The target is a DUF4325 domain-containing protein from Alcaligenaceae.

Target sequence: MFVHVLNYVQHCQTNADGDKIFNVIAPALLRGETVTVSFKGVISLPSSFVNSAFIPLLNDLSFEQIKKQLRFQDTNSQMNSMIKSRFDFEINRGFEAVH

Starting nanobody, numbered sequentially along the chain: QVQLVESGGGLVQAGGSLRLSCAVSGRTGGNLPNGWFRQAPGKEREFVAGIKGYLGTTYVADSAKGRFTISRDNAKNSVYLQMDSLKPEDTALYYCAAAQYVSRPKVSEAGEYDYWGQGTQVTVSS

The predicted pose of the binder on its target:
Amino acid sequence: MFVHVLNYVQHCQTNADGDKIFNVIAPALLRGETVTVSFKGVISLPSSFVNSAFIPLLNDLSFEQIKKQLRFQDTNSQMNSMIKSRFDFEINRGFEAVH
Amino acid sequence: QVQLVESGGGLVQAGGSLRLSCAVSGRTGGNLPNGWFRQAPGKEREFVAGIKGYLGTTYVADSAKGRFTISRDNAKNSVYLQMDSLKPEDTALYYCAAAQYVSRPKVSEAGEYDYWGQGTQVTVSS
């Protein structure tokens, strides 16, 4: 499954923007499908968007499953760092790290 | 801003049933964790039941297993606690709780929740 975020939201800025992306990708991910999310035309991602779009997947999927199935395209270093930082924080909060 | 309003508490005889409701405003979707906790006089607040994720996986404390059922209705932004076969030991102030953005494998831990209701009293007479 391929998802271009600007086909679903006008901006990637708010929790509400992220909620829309989550609702698009979650059904496919929960069926075991791979989803590629493209950020073409997006300049940066605030934590508010990442927190609602991707982080709630941890409620249903292990981080190992998310790493296998959820992929990103057309990102920059800020986006990659924001996504990684938010997942790292959630995985390491109150949990032992899995290697 | 997320607000939680509980209702459905009251006085009931042992063996009776109650259904608690929690209206969640300022948030949409059913992806985020919700929980019910209770606190009796002289006791610490304890976990009762929780629901999380897109799949709606439920968790129920051992003291309530087989008697209490948590559910949700995403169209109404509401969470419910059906309480059957009530015992005097179930007498407590019942709180609804919600998390905002977080995967919490420990739905049973109060510190994992960002928003809390005011509580609704459940009193079970013998």

All structures here are computed, and every effect on binding reflects a model's judgement of the interface, with nothing measured.

Step 1. What do L32M in CDR1 and Y54H in CDR2 do to the starting nanobody?

Result: Computed binding is about level, so the start remains the baseline. The smaller H54 keeps the tyrosine's contact with target L30 and backbone hydrogen bond to D60, but leaves F22 and A26. M32 loses a faint touch on target P56. The pose shifts, and new contacts from binder S103 to target I55, P56 and N59 may compensate.

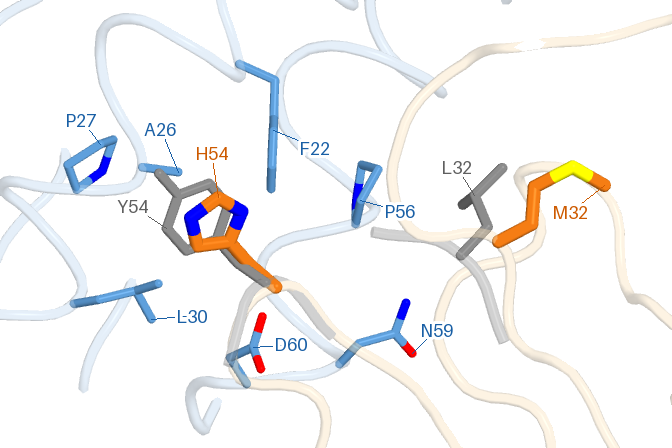
Y54H and L32M with target F22, A26, L30, P56 and D60; in all close-ups, old side chains are gray, new ones orange and target residues blue. In every panel, a dashed line is a polar contact in that particular model; only those that persist from model to model count as bonds in the text.

Step 2. How do V102S and E109L, both in CDR3, fare?

Result: The design is predicted to bind better and becomes the baseline. V102 only grazed target I55, N59 and R93. S102 lies lightly against N59, E90 and R93, and neighbouring S103 gains a backbone hydrogen bond to target E90. A small polar residue plausibly suits these charged surroundings. Position 109 makes no steady contact either way, so its share is unclear.

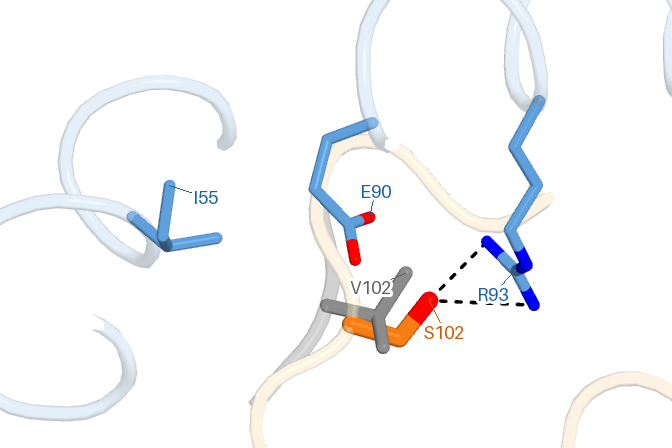
V102S with target I55, E90 and R93.

Step 3. What follows from Y54V in CDR2 with E112R in CDR3?

Result: Computed binding goes up, and both edits are kept. V54 gives up target A26 and P27 but retains hydrophobic F22 and L30 and the backbone bond to D60. R112 replaces a salt bridge to target R93 with like charges close together, which hardly explains a gain. Binder K52, Y101 and S103 all engage target N59, perhaps outweighing the packing lost at N15 and L58 and the S103 bond to E90.

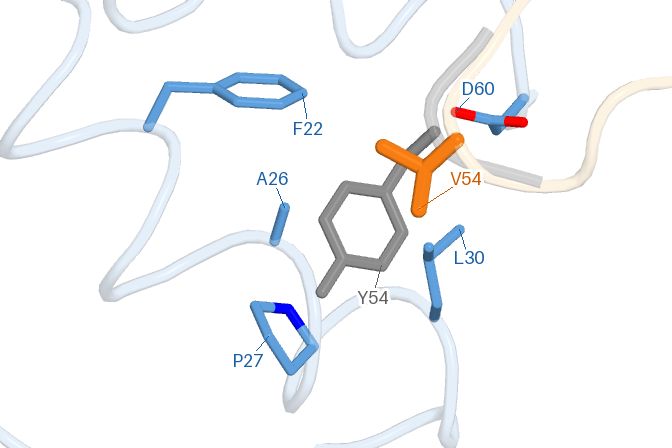
Y54V with target F22, A26, P27, L30 and D60.

Step 4. What happens with Y101H and R104A in CDR3?

Result: The pair is expected to reduce affinity sharply and is dropped. Y101 hydrogen-bonded to target N15, packed against N51 and I55, and made a backbone bond to N59. The shorter histidine holds none of these. A104 meets target L58 and F95 in a shifted pose, but the new contacts apparently cannot replace the tyrosine's.

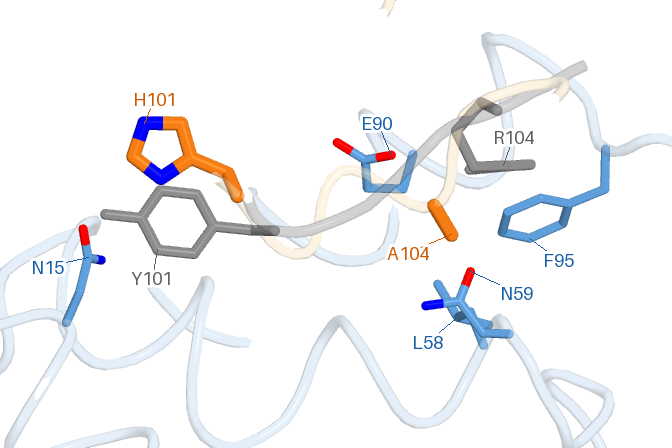
R104A and Y101H with target N15, L58, N59 and F95, the old binder laid onto the new pose.

Step 5. What about G53N and L55F in CDR2?

Result: Predicted binding is far worse, with no reliable pose, so the baseline stands. G53 lay just beside target N59 and D60, while binder L55 packed against L30 and D60 and bonded to D60 through the backbone. Either larger residue could crowd this spot.

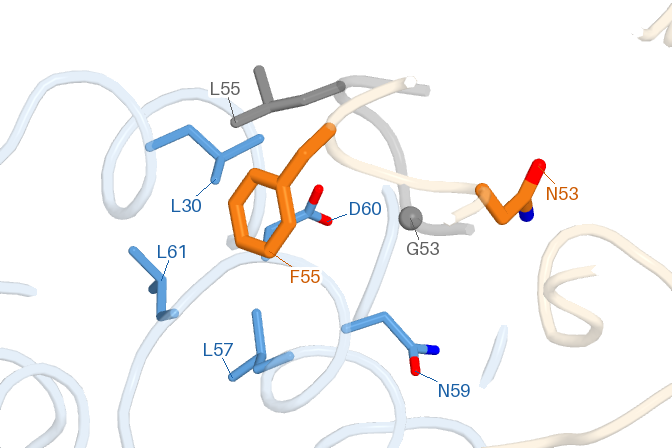
L55F and G53N with target L30, N59 and D60, the variant laid onto the earlier pose.

Step 6. How does CDR3 respond to S102G and P105T?

Result: Computed binding falls steeply, and neither edit stays. In the baseline, S102 hydrogen-bonds to target E90, which glycine has no hydroxyl to do. T105, like the proline, only brushes target G94 and its surroundings, and binder Y101 loses its backbone bond to N59. Both edits may also loosen the loop.

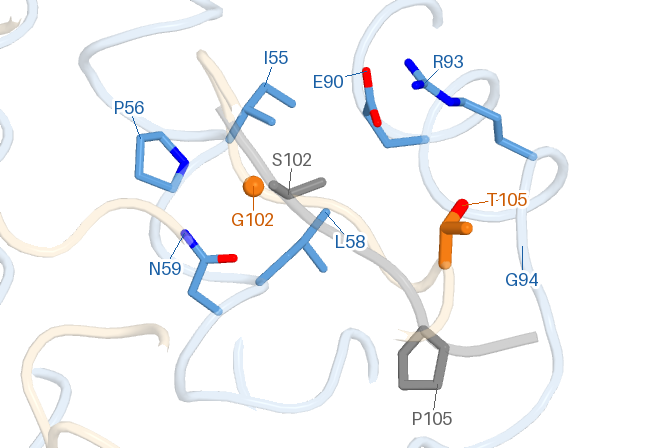
S102G and P105T with target N59, E90, R93 and G94.

Step 7. What is the effect of S103K and R112H in CDR3?

Result: They are expected to hurt greatly and are discarded. K103 lacks the serine's backbone bond to target N59, and H112 no longer stays near R93. The pose shifts, and binder K52 and Y101 also let go of N59. Relieving the like-charge pairing evidently does not offset these losses.

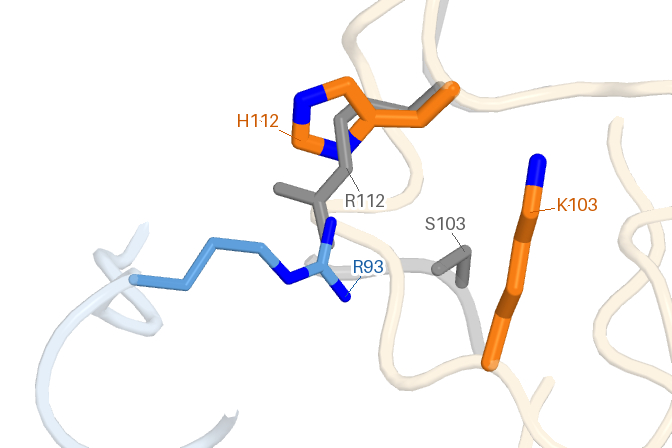
R112H and S103K with target R93, the old binder laid onto the new pose.

Step 8. What comes of Y101D and S102N in CDR3?

Result: The variant is predicted to bind much worse and has no dependable pose, so it is set aside. Aspartate lacks the ring that lay against target N51 and I55, and asparagine may fit poorly where serine bonded to target E90.

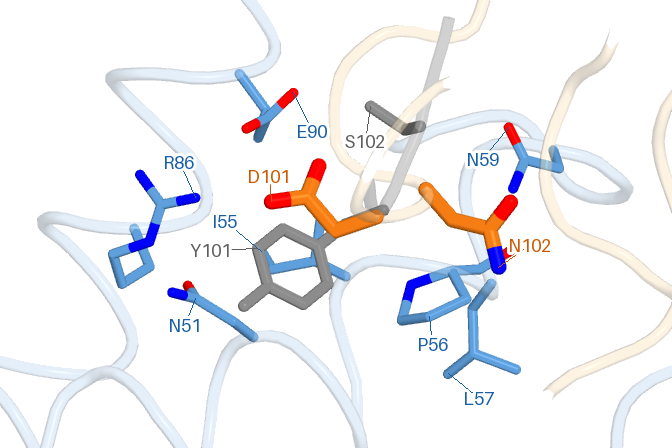
S102N and Y101D with target N51, I55, N59 and E90, the variant laid onto the earlier pose.

Step 9. How does G53N in CDR2 fare alongside R104V in CDR3?

Result: Computed binding drops heavily, and the baseline holds. No trustworthy pose emerges. R104 had only lightly touched target L58, E90, I91 and G94. The edit shared with step 5 casts suspicion on G53N, beside target N59 and D60, without isolating it.

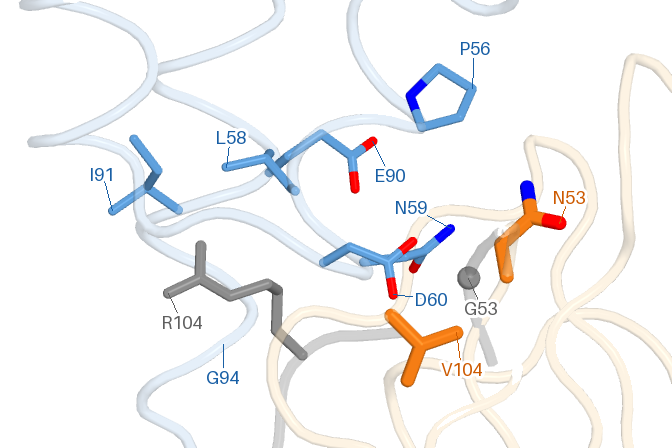
R104V and G53N with target L58, N59, D60 and I91.

Step 10. What if those positions take G53T and R104K?

Result: A large loss of affinity is expected, and both edits are dropped. The model cannot place the binder with confidence, although lysine preserves the charge at 104. Branched threonine may be too bulky beside target N59 and D60, or the loop may need a backbone shape that favors glycine.

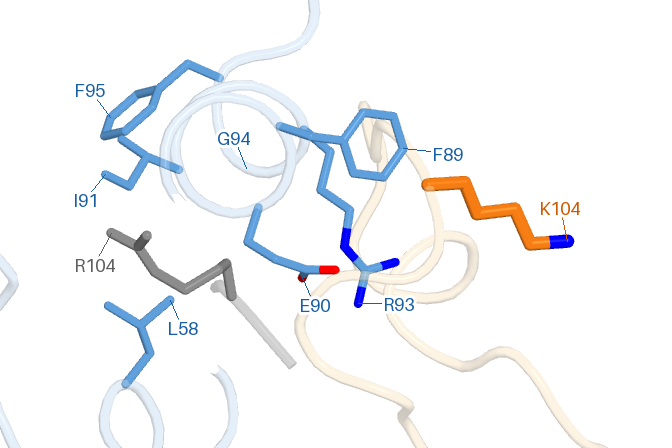
R104K with target L58, E90, I91 and G94, the variant laid onto the earlier pose.

Step 11. What do P33I in CDR1 and D114Y in CDR3 change?

Result: Computed binding goes down, so the baseline stays. I33 packs against target N59 as proline did, but Y114 forfeits the aspartate's salt bridge to target R93. In the shifted pose, binder K52, Y101 and S103 lose their N59 contacts, and new ones to E90 and N59 seem to compensate only partly.

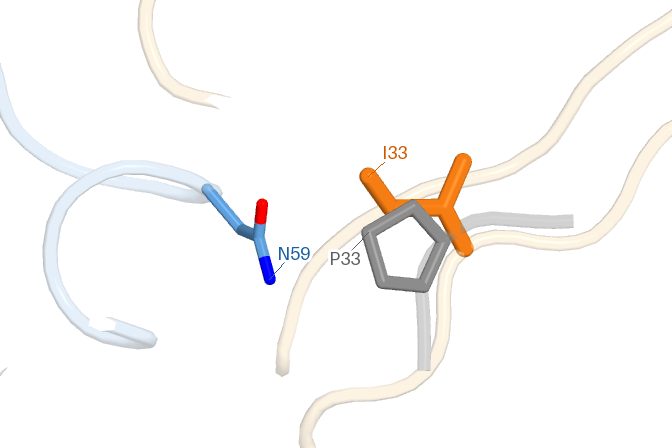
P33I with target N59.

Step 12. What about G53K in CDR2 with S103T in CDR3?

Result: This pair is predicted to bind far worse and is not kept. The pose is too uncertain to read. Lysine adds bulk at 53, and threonine's extra methyl might disturb the backbone bond from 103 to target N59.

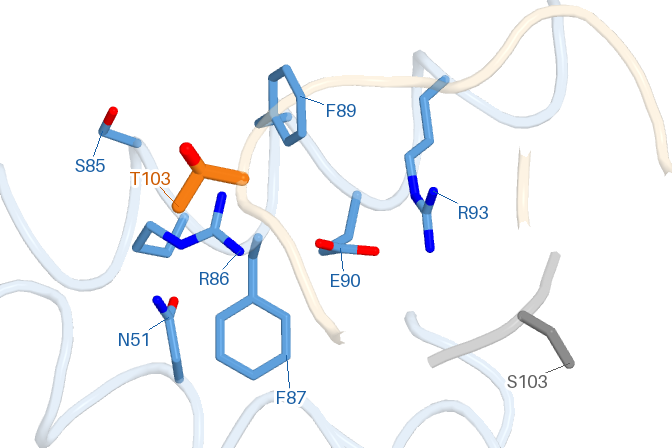
S103T with target N51, R86, E90 and R93, the variant laid onto the earlier pose.

Step 13. How do N31S and N34V in CDR1 fare?

Result: They are expected to enhance affinity and enter the baseline. N31 only skimmed target N59, whereas S31 makes a backbone bond to it and packs against F22, perhaps because a smaller residue can sit closer. Binder R104 gains packing on target I91. Position 34 has no steady contact before or after, so any contribution is probably indirect.

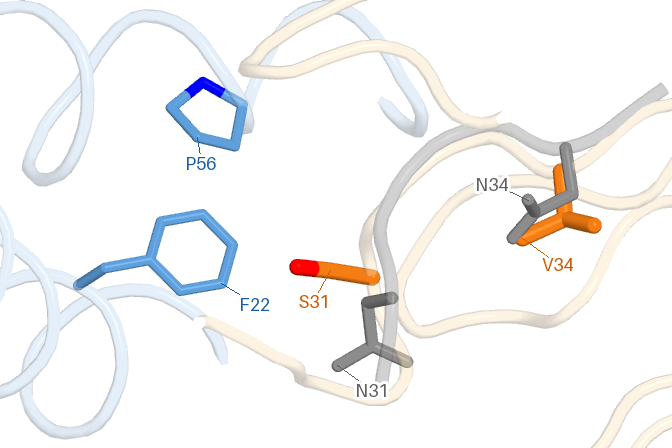
N31S and N34V with target F22 and P56.

Step 14. What follows from G29V in CDR1 and Q100N in CDR3?

Result: Computed binding goes down sharply, and the edits are dropped. Position 29 has no steady contact either way, and N100 loses just a faint touch on target N15. Yet binder S31 leaves target F22 and S103 loses its N59 bond, suggesting altered loop shapes.

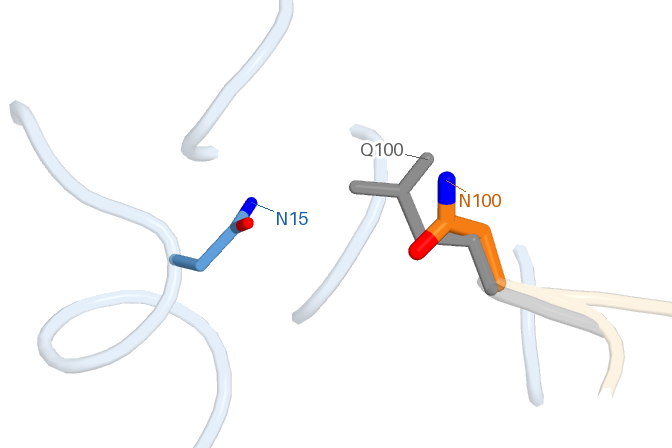
Q100N with target N15.

Step 15. What happens with G30S in CDR1 and S102V in CDR3?

Result: The combination is expected to hurt badly, leaving the baseline unchanged. Restoring valine trades the hydrogen bond to target E90 for a backbone bond to N59, while S30, like the glycine, makes no steady contact. The pose shifts and forms some new contacts, but binder L55 stops packing against target L30 and D60, and Y101 loses its bond to N15.

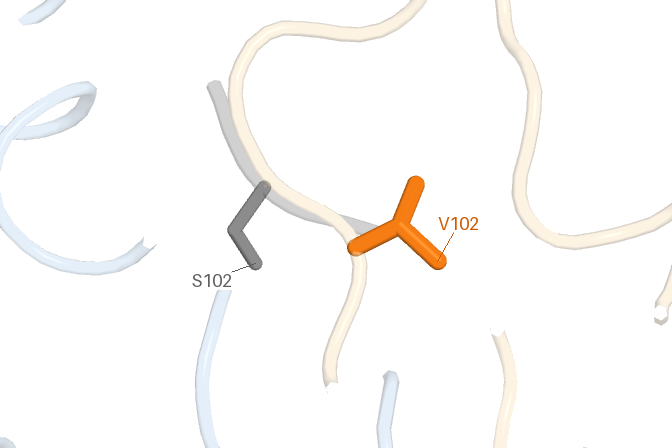
S102V, with the old binder laid onto the new pose and no target residue near enough to draw.

Step 16. What do R104K and R112W in CDR3 do?

Result: Predicted binding is much worse, and neither is kept. K104 loses the arginine's packing against target L58 and I91. W112 still lies against target R93 but lacks the hydrogen bond R112 made to its backbone, which may explain why the like charge is tolerated. Binder K52 and Y101 also lose their hold on N59.

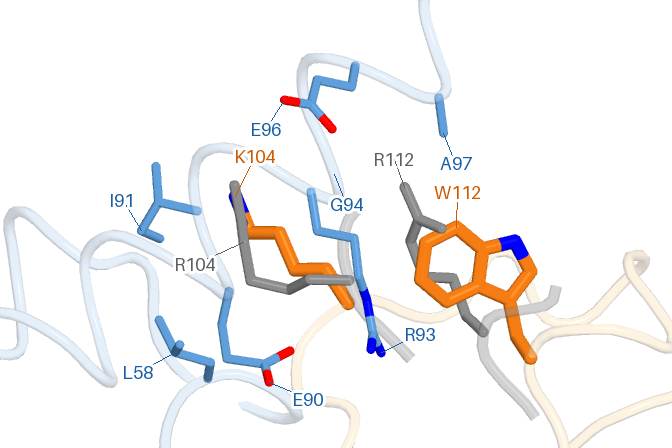
R112W and R104K with target L58, I91 and R93.

The best design comes from step 13 and carries N31S, N34V, Y54V, V102S, E109L and E112R. It is predicted to bind far better than the start, with moderate confidence in its interface.

Final sequence: QVQLVESGGGLVQAGGSLRLSCAVSGRTGGSLPVGWFRQAPGKEREFVAGIKGVLGTTYVADSAKGRFTISRDNAKNSVYLQMDSLKPEDTALYYCAAAQYSSRPKVSLAGRYDYWGQGTQVTVSS

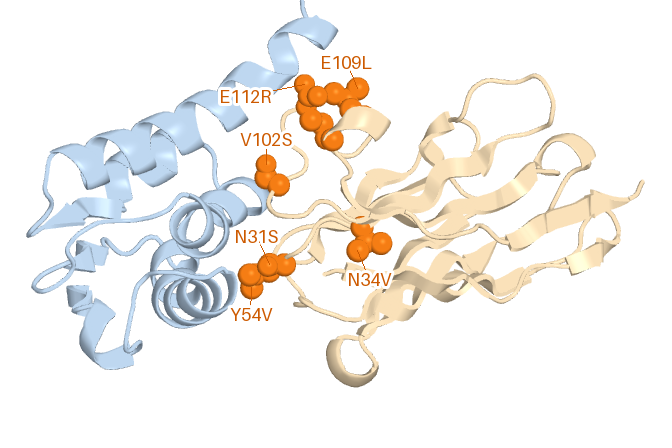
The final complex, with the target pale blue, the binder pale orange and side chains that differ from the start as orange spheres.

The predictions favor a binder that surrounds target N59, with backbone bonds from S31, Y101 and S103 and packing from P33 and K52. Compact hydrophobic residues at 54 and 55 suit target L30, with V54 also reaching F22 and both backbones bonding to D60. Binder R27 forms a salt bridge with target D19.

In CDR3, the predictions favor tyrosine at 101 for target N15, N51 and I55, serine at 102 for E90, and a small residue at 103. Arginine at 104 reaches target L58 and I91, P105 rests on G94, and arginine at 112 bonds to the R93 backbone.

They argue against adding a side chain at 53, shrinking Y101, enlarging S103, replacing R104 or the CDR1 glycines, and removing D114's charge. Because every edit came paired, these preferences remain inferences about the individual positions.